# Design review: a minibinder for a Prunus LRR receptor-like kinase

Target sequence: MEFLGIVCGHQHKRVTVLDLQSRQLKGRLSPHIGNLSFVRTLHLQNNSFSSNIPQEIGHLFRLRKLDLGNSFFSGDIPVNISLCSSLEYLGLVGNNLSGKLPAEIGSLSMLQVLYARTI

Starting binder sequence: MEIYIGNLLDKFDPNGELYIAPSGVVVKEGEIFKLKFDPDTNTATLTVSNEDKEILRIYIFKREKDGKYRLIKKYV

Modelled complex:
Amino acid sequence: MEFLGIVCGHQHKRVTVLDLQSRQLKGRLSPHIGNLSFVRTLHLQNNSFSSNIPQEIGHLFRLRKLDLGNSFFSGDIPVNISLCSSLEYLGLVGNNLSGKLPAEIGSLSMLQVLYARTI
Amino acid sequence: MEIYIGNLLDKFDPNGELYIAPSGVVVKEGEIFKLKFDPDTNTATLTVSNEDKEILRIYIFKREKDGKYRLIKKYV
């Protein structure tokens, strides 16, 4: 079940943990992910999204853990990730990301773990 | 509020290397790294690995009062 199929229901607005790791998911990670404003943990690792990371991820101001590893995300890391001011864990390994880490990530005062590959 | 690992991120080389001054530790272009800060001990651990998830080397840094990091242990 894709989370987009449930987004129209009130249940999605209360989700605090969305763990879809290793589900063989494909396609685009929707910008509507930013509508899950209560999400604290977003685990999407070990899938095959192959899209850009949507800048709307920055709307998740309660987000503490973001793991996008081994999912073939492409493009740049969006600067808006710095709006996730509660973020403690950021995992980005195993993707096709380009460009360097945005300097704005340095403003994430709660960030304790960064797992990445140098470009 | 303290900024845990963000100060280390200002050391990225625009050519893809992560350089940790003044220690001289380098994560080379294409290497995988995990940087983890432990607020209880005020230390940062840098783990460098390859694509097969084999750990190549580990560095442990102590965060000093001036905000700079000092290398205190190295495992190769």

The target is a putative leucine-rich repeat receptor-like serine/threonine-protein kinase from Prunus yedoensis var. nudiflora, possibly just one domain of it. The binder has 76 residues. All structures and outcomes here come from computational predictions assessed at the interface, not from measurements.

The site centres on the target's C-terminal strand, Val113 to Thr118. The binder's first strand, Gly30 to Phe37, lies alongside it and pairs with it through backbone hydrogen bonds. Binder loop residues reach the nearby hydrophobic stretch that includes target Leu101, Ile105, Met110 and Leu111, while binder Glu51 forms a salt bridge with target Arg117. Each step makes one mutation in the best design so far and is compared with that design.

## 1. Lys53Ile

Variant Lys53Ile has lower predicted affinity than the starting design. The binder's loop lysine has no lasting contact with the target, and isoleucine only grazes target Tyr115. Meanwhile, binder Tyr4 loses its contacts with target Met110, Leu111 and Gln112, which may outweigh that faint gain. Lys53 stays.

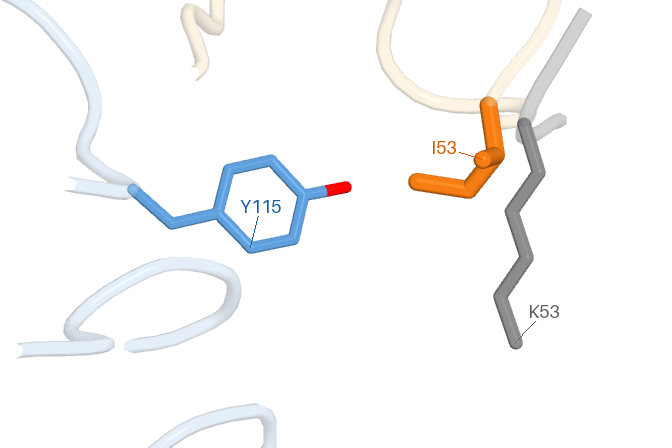
Lys53Ile is shown near target Tyr115, with the old side chain in gray, the new one in orange and target residues in blue. The close-ups each come from a single predicted structure, whose polar contacts are dashed; only those that persist from model to model count as bonds in the text.

## 2. Phe12Glu

Under Phe12Glu, predicted affinity goes down. The binder's loop phenylalanine rests against target Leu101, whereas glutamate makes no steady contact, probably because a carboxylate is a poor partner for leucine. Binder Phe37 gains packing against target Gln112, but Tyr4 again leaves Met110, Leu111 and Gln112. The mutation is dropped.

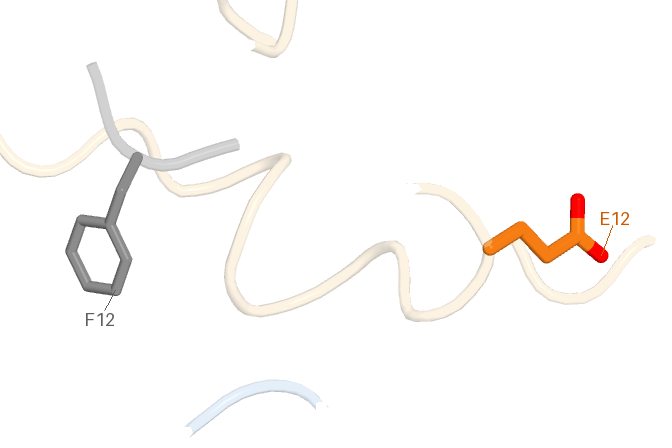
Phe12Glu is shown with the old binder laid onto the new pose and no target residue close enough to draw.

## 3. Lys34Ile

For the Lys34Ile variant, modelled affinity declines sharply. Lys34 sits in the binder's pairing strand and lies across target Val113 and Tyr115. With isoleucine, the binder can no longer be placed on the target with confidence. Lysine can offer a flexible hydrocarbon stem while keeping its charge in water, and a shorter, branched side chain may be unable to match that fit. Lys34 stays.

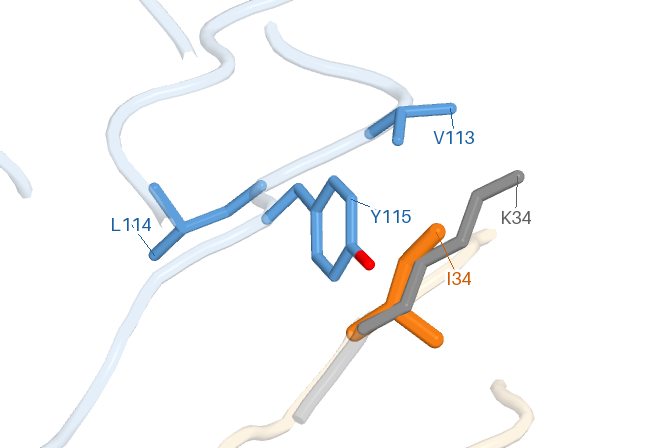
Lys34Ile is shown beside target Val113, Leu114 and Tyr115.

## 4. Ile3Ser

The predicted outcome of Ile3Ser is an improvement in target engagement. Near the binder's N-terminus, isoleucine only brushes target Ser109, while serine settles against it. A small polar side chain plausibly suits this polar loop residue better than a bulky hydrophobic one. Ser3 is carried forward.

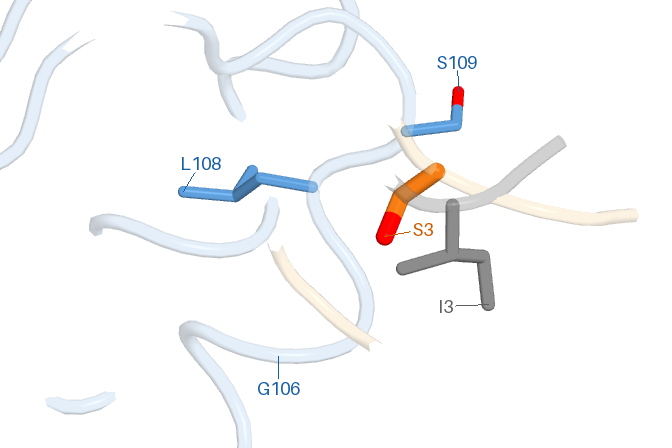
Ile3Ser is shown beside target Gly106, Leu108 and Ser109.

## 5. Phe33Gln

Phe33Gln is likely a major setback. In the middle of the binder's pairing strand, Phe33 contacts target Leu101, Leu114, Ala116 and Thr118, and its backbone hydrogen-bonds to that of Ala116. The glutamine variant has no reliable predicted binding mode. The ring probably anchors the strand on this largely nonpolar surface, where a polar amide would be a poor substitute. Phe33 stays.

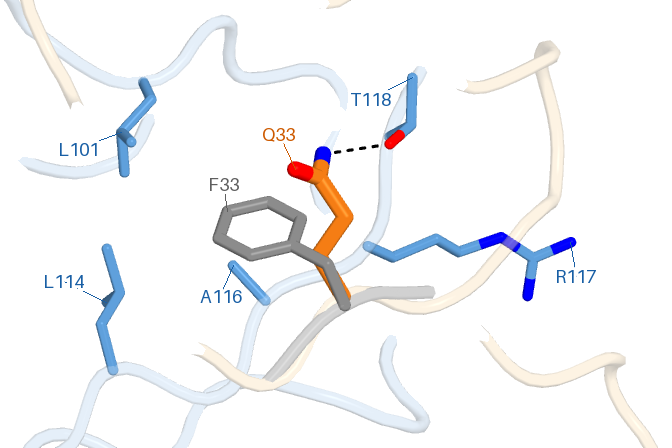
Phe33Gln is shown among target Leu101, Leu114, Ala116, Arg117 and Thr118.

## 6. Glu29Lys

Variant Glu29Lys has higher predicted affinity than the best design so far. In the binder loop just before the strand, both side chains lie against target Ile119. Farther away, binder Ile5 gains a backbone hydrogen bond with target Leu111, and Phe37 gains packing against Gln112. The binder may be better seated overall, although no new contact at position 29 explains why. Lys29 is carried forward.

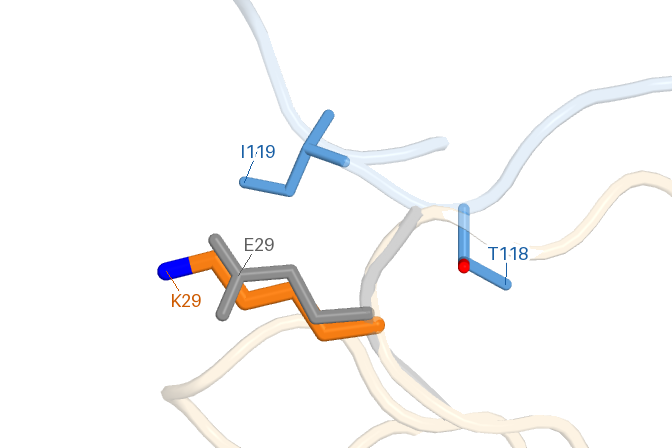
Glu29Lys is shown beside target Thr118 and Ile119.

## 7. Pro22Asn

Under Pro22Asn, predicted affinity goes up. Neither residue holds a target contact from this binder loop, but the interface rearranges. Binder Ser3 gains a hydrogen bond to the backbone of target Gly106, Ile5 shifts from Val113 to Leu114, and Phe33 reaches Arg117. Binder Tyr4 loses a backbone hydrogen bond with target Ser109, and Leu9 leaves Leu114. Removing proline's backbone constraint may let the binder settle differently. Asn22 is carried forward.

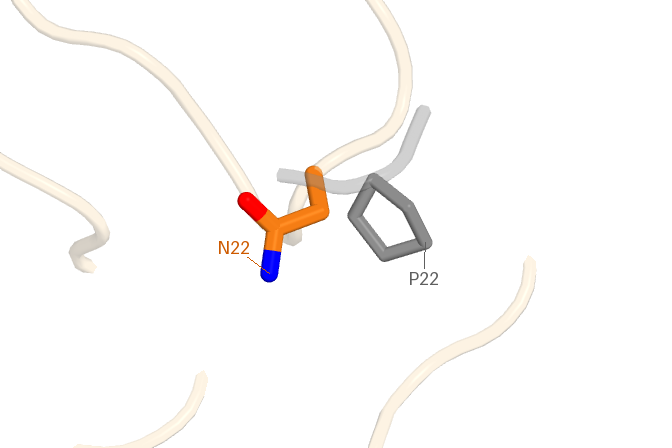
Pro22Asn is shown with no target residue close enough to draw.

## 8. Asp66Ser

For the Asp66Ser variant, computed affinity holds steady. Neither aspartate nor serine engages the target from this binder loop, so the charge appears to matter little. Asp66 stays.

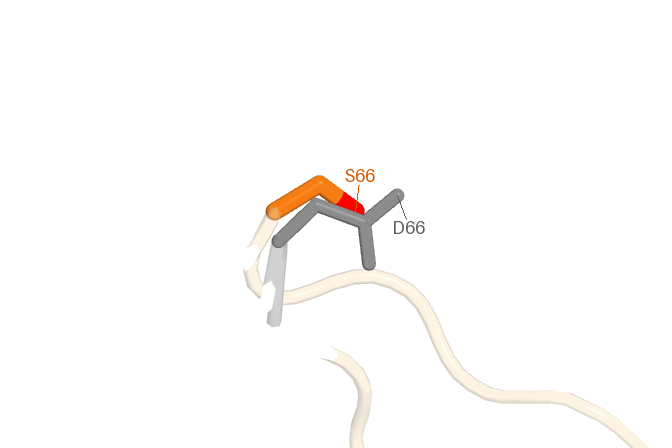
Asp66Ser is shown with no target residue within drawing range.

## 9. Tyr4Gln

The predicted outcome of Tyr4Gln is a large loss of target engagement. The binder's loop tyrosine lies against target Met110, Leu111 and Gln112, while glutamine only skims Ser109, Met110 and Leu111. A broad aromatic ring probably covers this partly hydrophobic loop in a way that a slender polar chain cannot. Tyr4 stays.

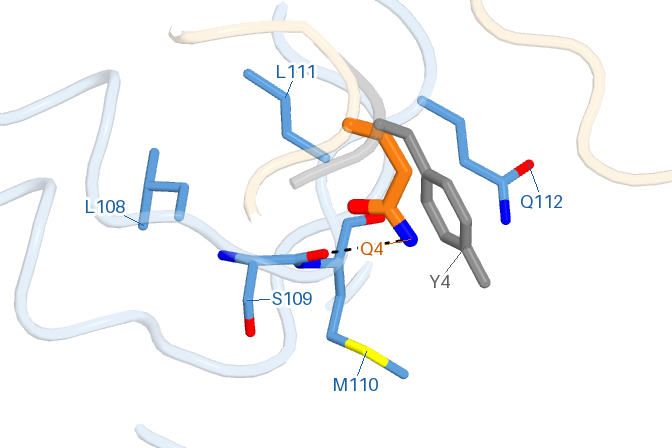
Tyr4Gln is shown beside target Leu108, Ser109, Met110, Leu111 and Gln112.

## 10. Thr41Lys

Thr41Lys is likely a wash. This binder loop position makes no lasting target contact with either residue. Binder Ile5 regains target Val113 while Ser3 loses its hydrogen bond to Gly106, changes that may offset each other. Thr41 stays.

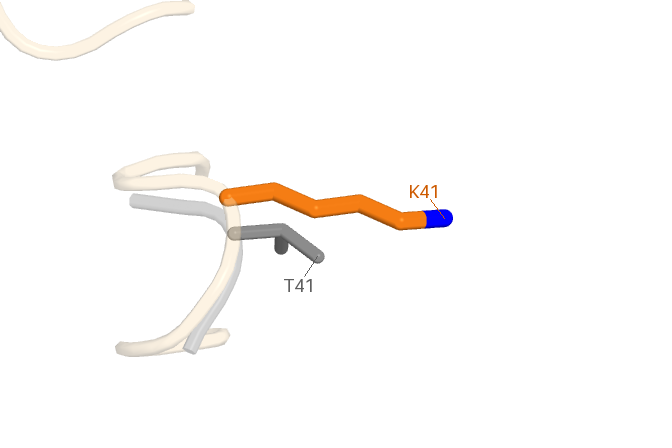
Thr41Lys is shown with no target residue near enough to appear.

## 11. Leu18Phe

Variant Leu18Phe has much lower predicted affinity. The binder's loop leucine only grazes target Thr118, whereas phenylalanine presses against both Thr118 and Leu101. Binder Ser3 and Tyr4 also gain interactions with target Ser109, and Asp13 gains a backbone hydrogen bond to Lys100, but Phe33 loses Arg117. The added contacts do not explain the decline, which may reflect a disturbed fit within the binder. The mutation is dropped.

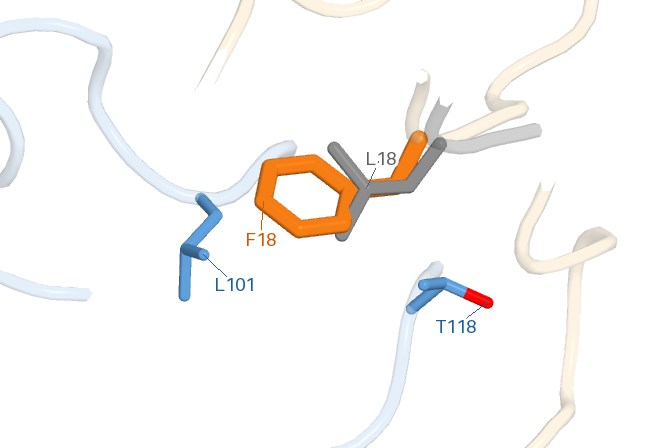
Leu18Phe is shown beside target Leu101 and Thr118.

## 12. Leu18Thr

Under Leu18Thr, predicted affinity goes down steeply. Threonine brushes target Thr118 much as leucine does, and binder Phe33 again loses Arg117. Since both a larger aromatic residue and a smaller polar one fare badly, leucine's particular shape may support the binder's fold and help position Phe33. Leu18 stays.

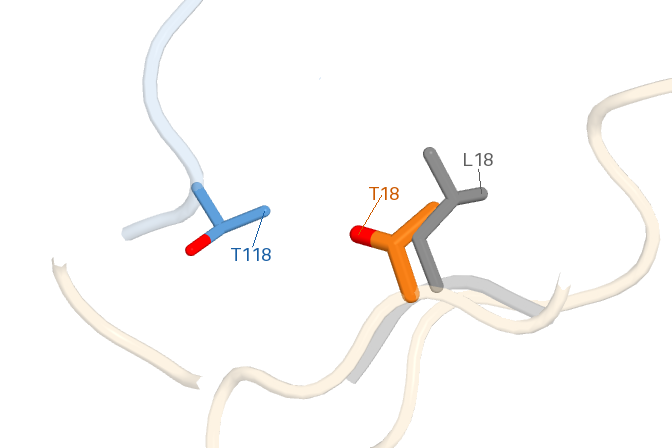
Leu18Thr is shown beside target Thr118.

## 13. Lys36Tyr

For the Lys36Tyr variant, modelled affinity is essentially unchanged. From the binder's pairing strand, both residues rest against target Val113. A lysine stem and an aromatic ring seem to serve this contact equally well. Lys36 stays.

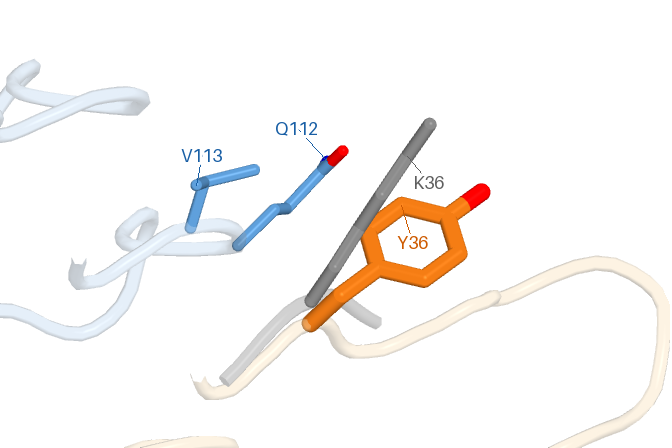
Lys36Tyr is shown beside target Gln112 and Val113.

## 14. Lys53Ile

The predicted outcome of Lys53Ile, now in a binder carrying Ser3, Asn22 and Lys29, is an improvement. Here lysine lightly touches target Asn70 and Val93, and isoleucine instead grazes Tyr115. Unlike in step 1, binder Tyr4 loses no contacts. A nonpolar side chain may suit the edge of the Tyr115 ring, but so faint a contact is only a partial explanation, and the benefit depends on the surrounding sequence. Ile53 is carried forward.

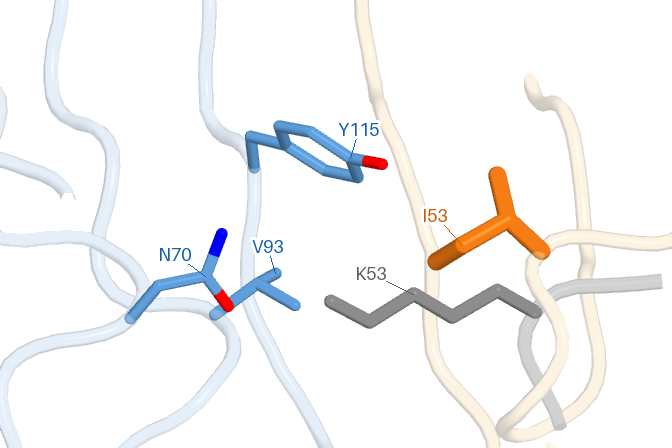
Lys53Ile is shown near target Asn70, Val93 and Tyr115.

## 15. Asp66Ser

Asp66Ser, now tried alongside Ile53, is likely a wash. As in step 8, this binder loop position stays clear of the target with either side chain. Asp66 stays.

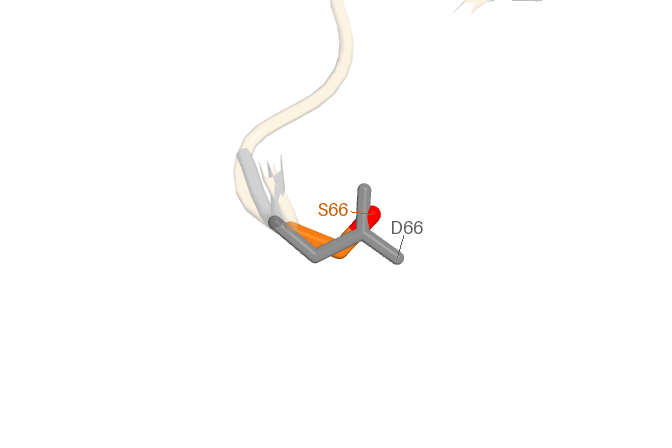
Asp66Ser is shown without target residues, as none lies close enough.

## 16. Tyr19Pro

Variant Tyr19Pro has lower predicted affinity. Neither residue makes a steady target contact from this binder loop. Binder Tyr4 gains packing against target Met110, and Leu18 against Thr118, so the contacts do not account for the loss. Proline may strain the backbone next to Leu18, or the tyrosine ring may support the fold. Tyr19 stays.

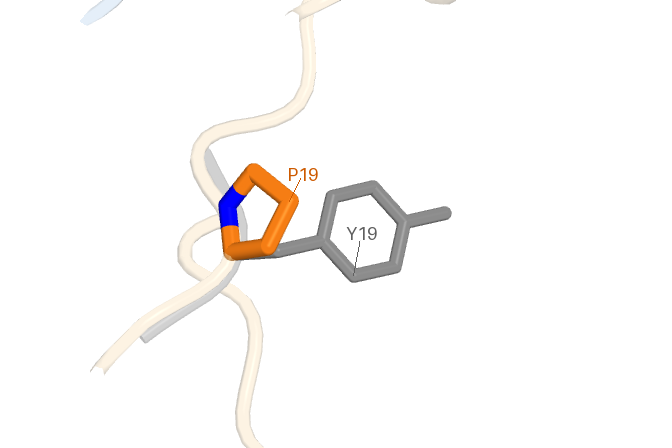
Tyr19Pro is shown with no target residue close enough to draw.

## 17. Asp40Glu

Under Asp40Glu, predicted affinity holds steady. The mutation lengthens an acidic side chain in a binder loop, and neither version engages the target. Asp40 stays.

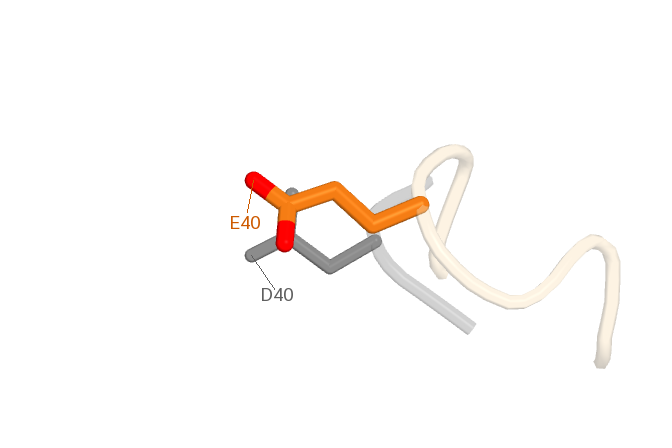
Asp40Glu is shown with no target residue within drawing range.

## 18. Asn7Asp

For the Asn7Asp variant, computed affinity stays about the same. Neither residue holds a target contact from this binder loop. Binder Tyr4 loses target Gln112 and Phe12 loses Leu101 without an evident cost, so a lost contact alone is an imperfect guide to the outcome. Asn7 stays.

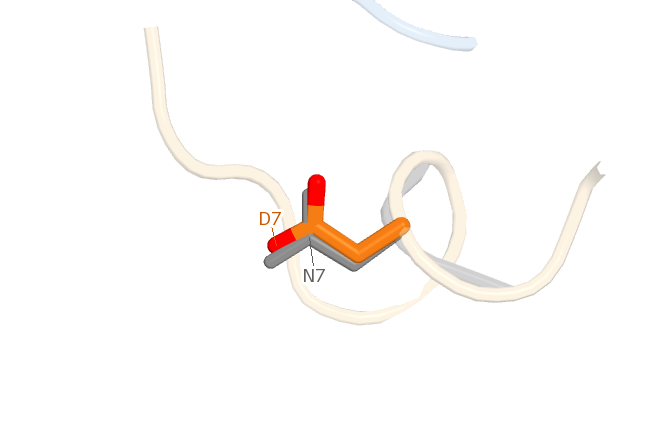
Asn7Asp is shown with no target residue near enough to appear.

## The best design and what the target wants

The best design overall comes from step 14 and carries Ile3Ser, Pro22Asn, Glu29Lys and Lys53Ile. Its predicted affinity is far better than that of the start, and its interface is modelled with confidence.

Final binder sequence: MESYIGNLLDKFDPNGELYIANSGVVVKKGEIFKLKFDPDTNTATLTVSNEDIEILRIYIFKREKDGKYRLIKKYV

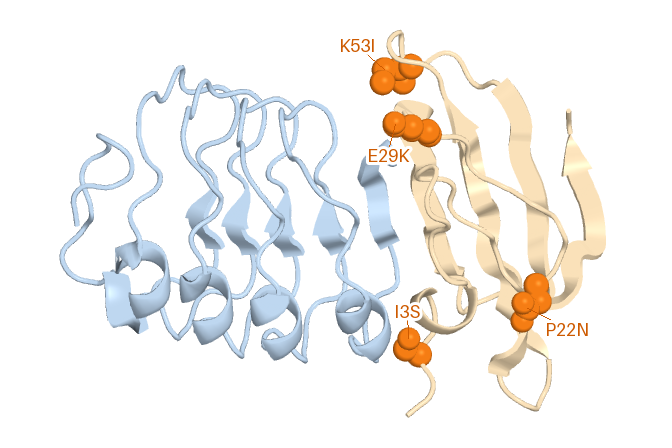
The final complex shows the target in pale blue, the binder in pale orange and the side chains that differ from the start as orange spheres.

The predictions favor a binder strand paired with the target from Gln112 to Thr118. On that strand, they favor aromatic Phe33 over target Leu101, Leu114 and Ala116, and the long side chain of Lys34 across Val113 and Tyr115. Position 36 accepts lysine or tyrosine. Binder Ile5, Ile32 and the Glu51 salt bridge to target Arg117 also contribute contacts, but are untested by mutation.

In the binder's loops, the predictions favor aromatic residues at 4 and 12, a small polar serine at 3 beside target Gly106 and Ser109, and leucine at 18. Asn22 and Lys29 appear to help indirectly, while Ile53 helps only in the later background. Positions 7, 40, 41 and 66 tolerate the substitutions tried. The predictions argue against trading the aromatics at 4, 12 and 33 for polar or charged residues, and against isoleucine at 34, phenylalanine or threonine at 18, and proline at 19.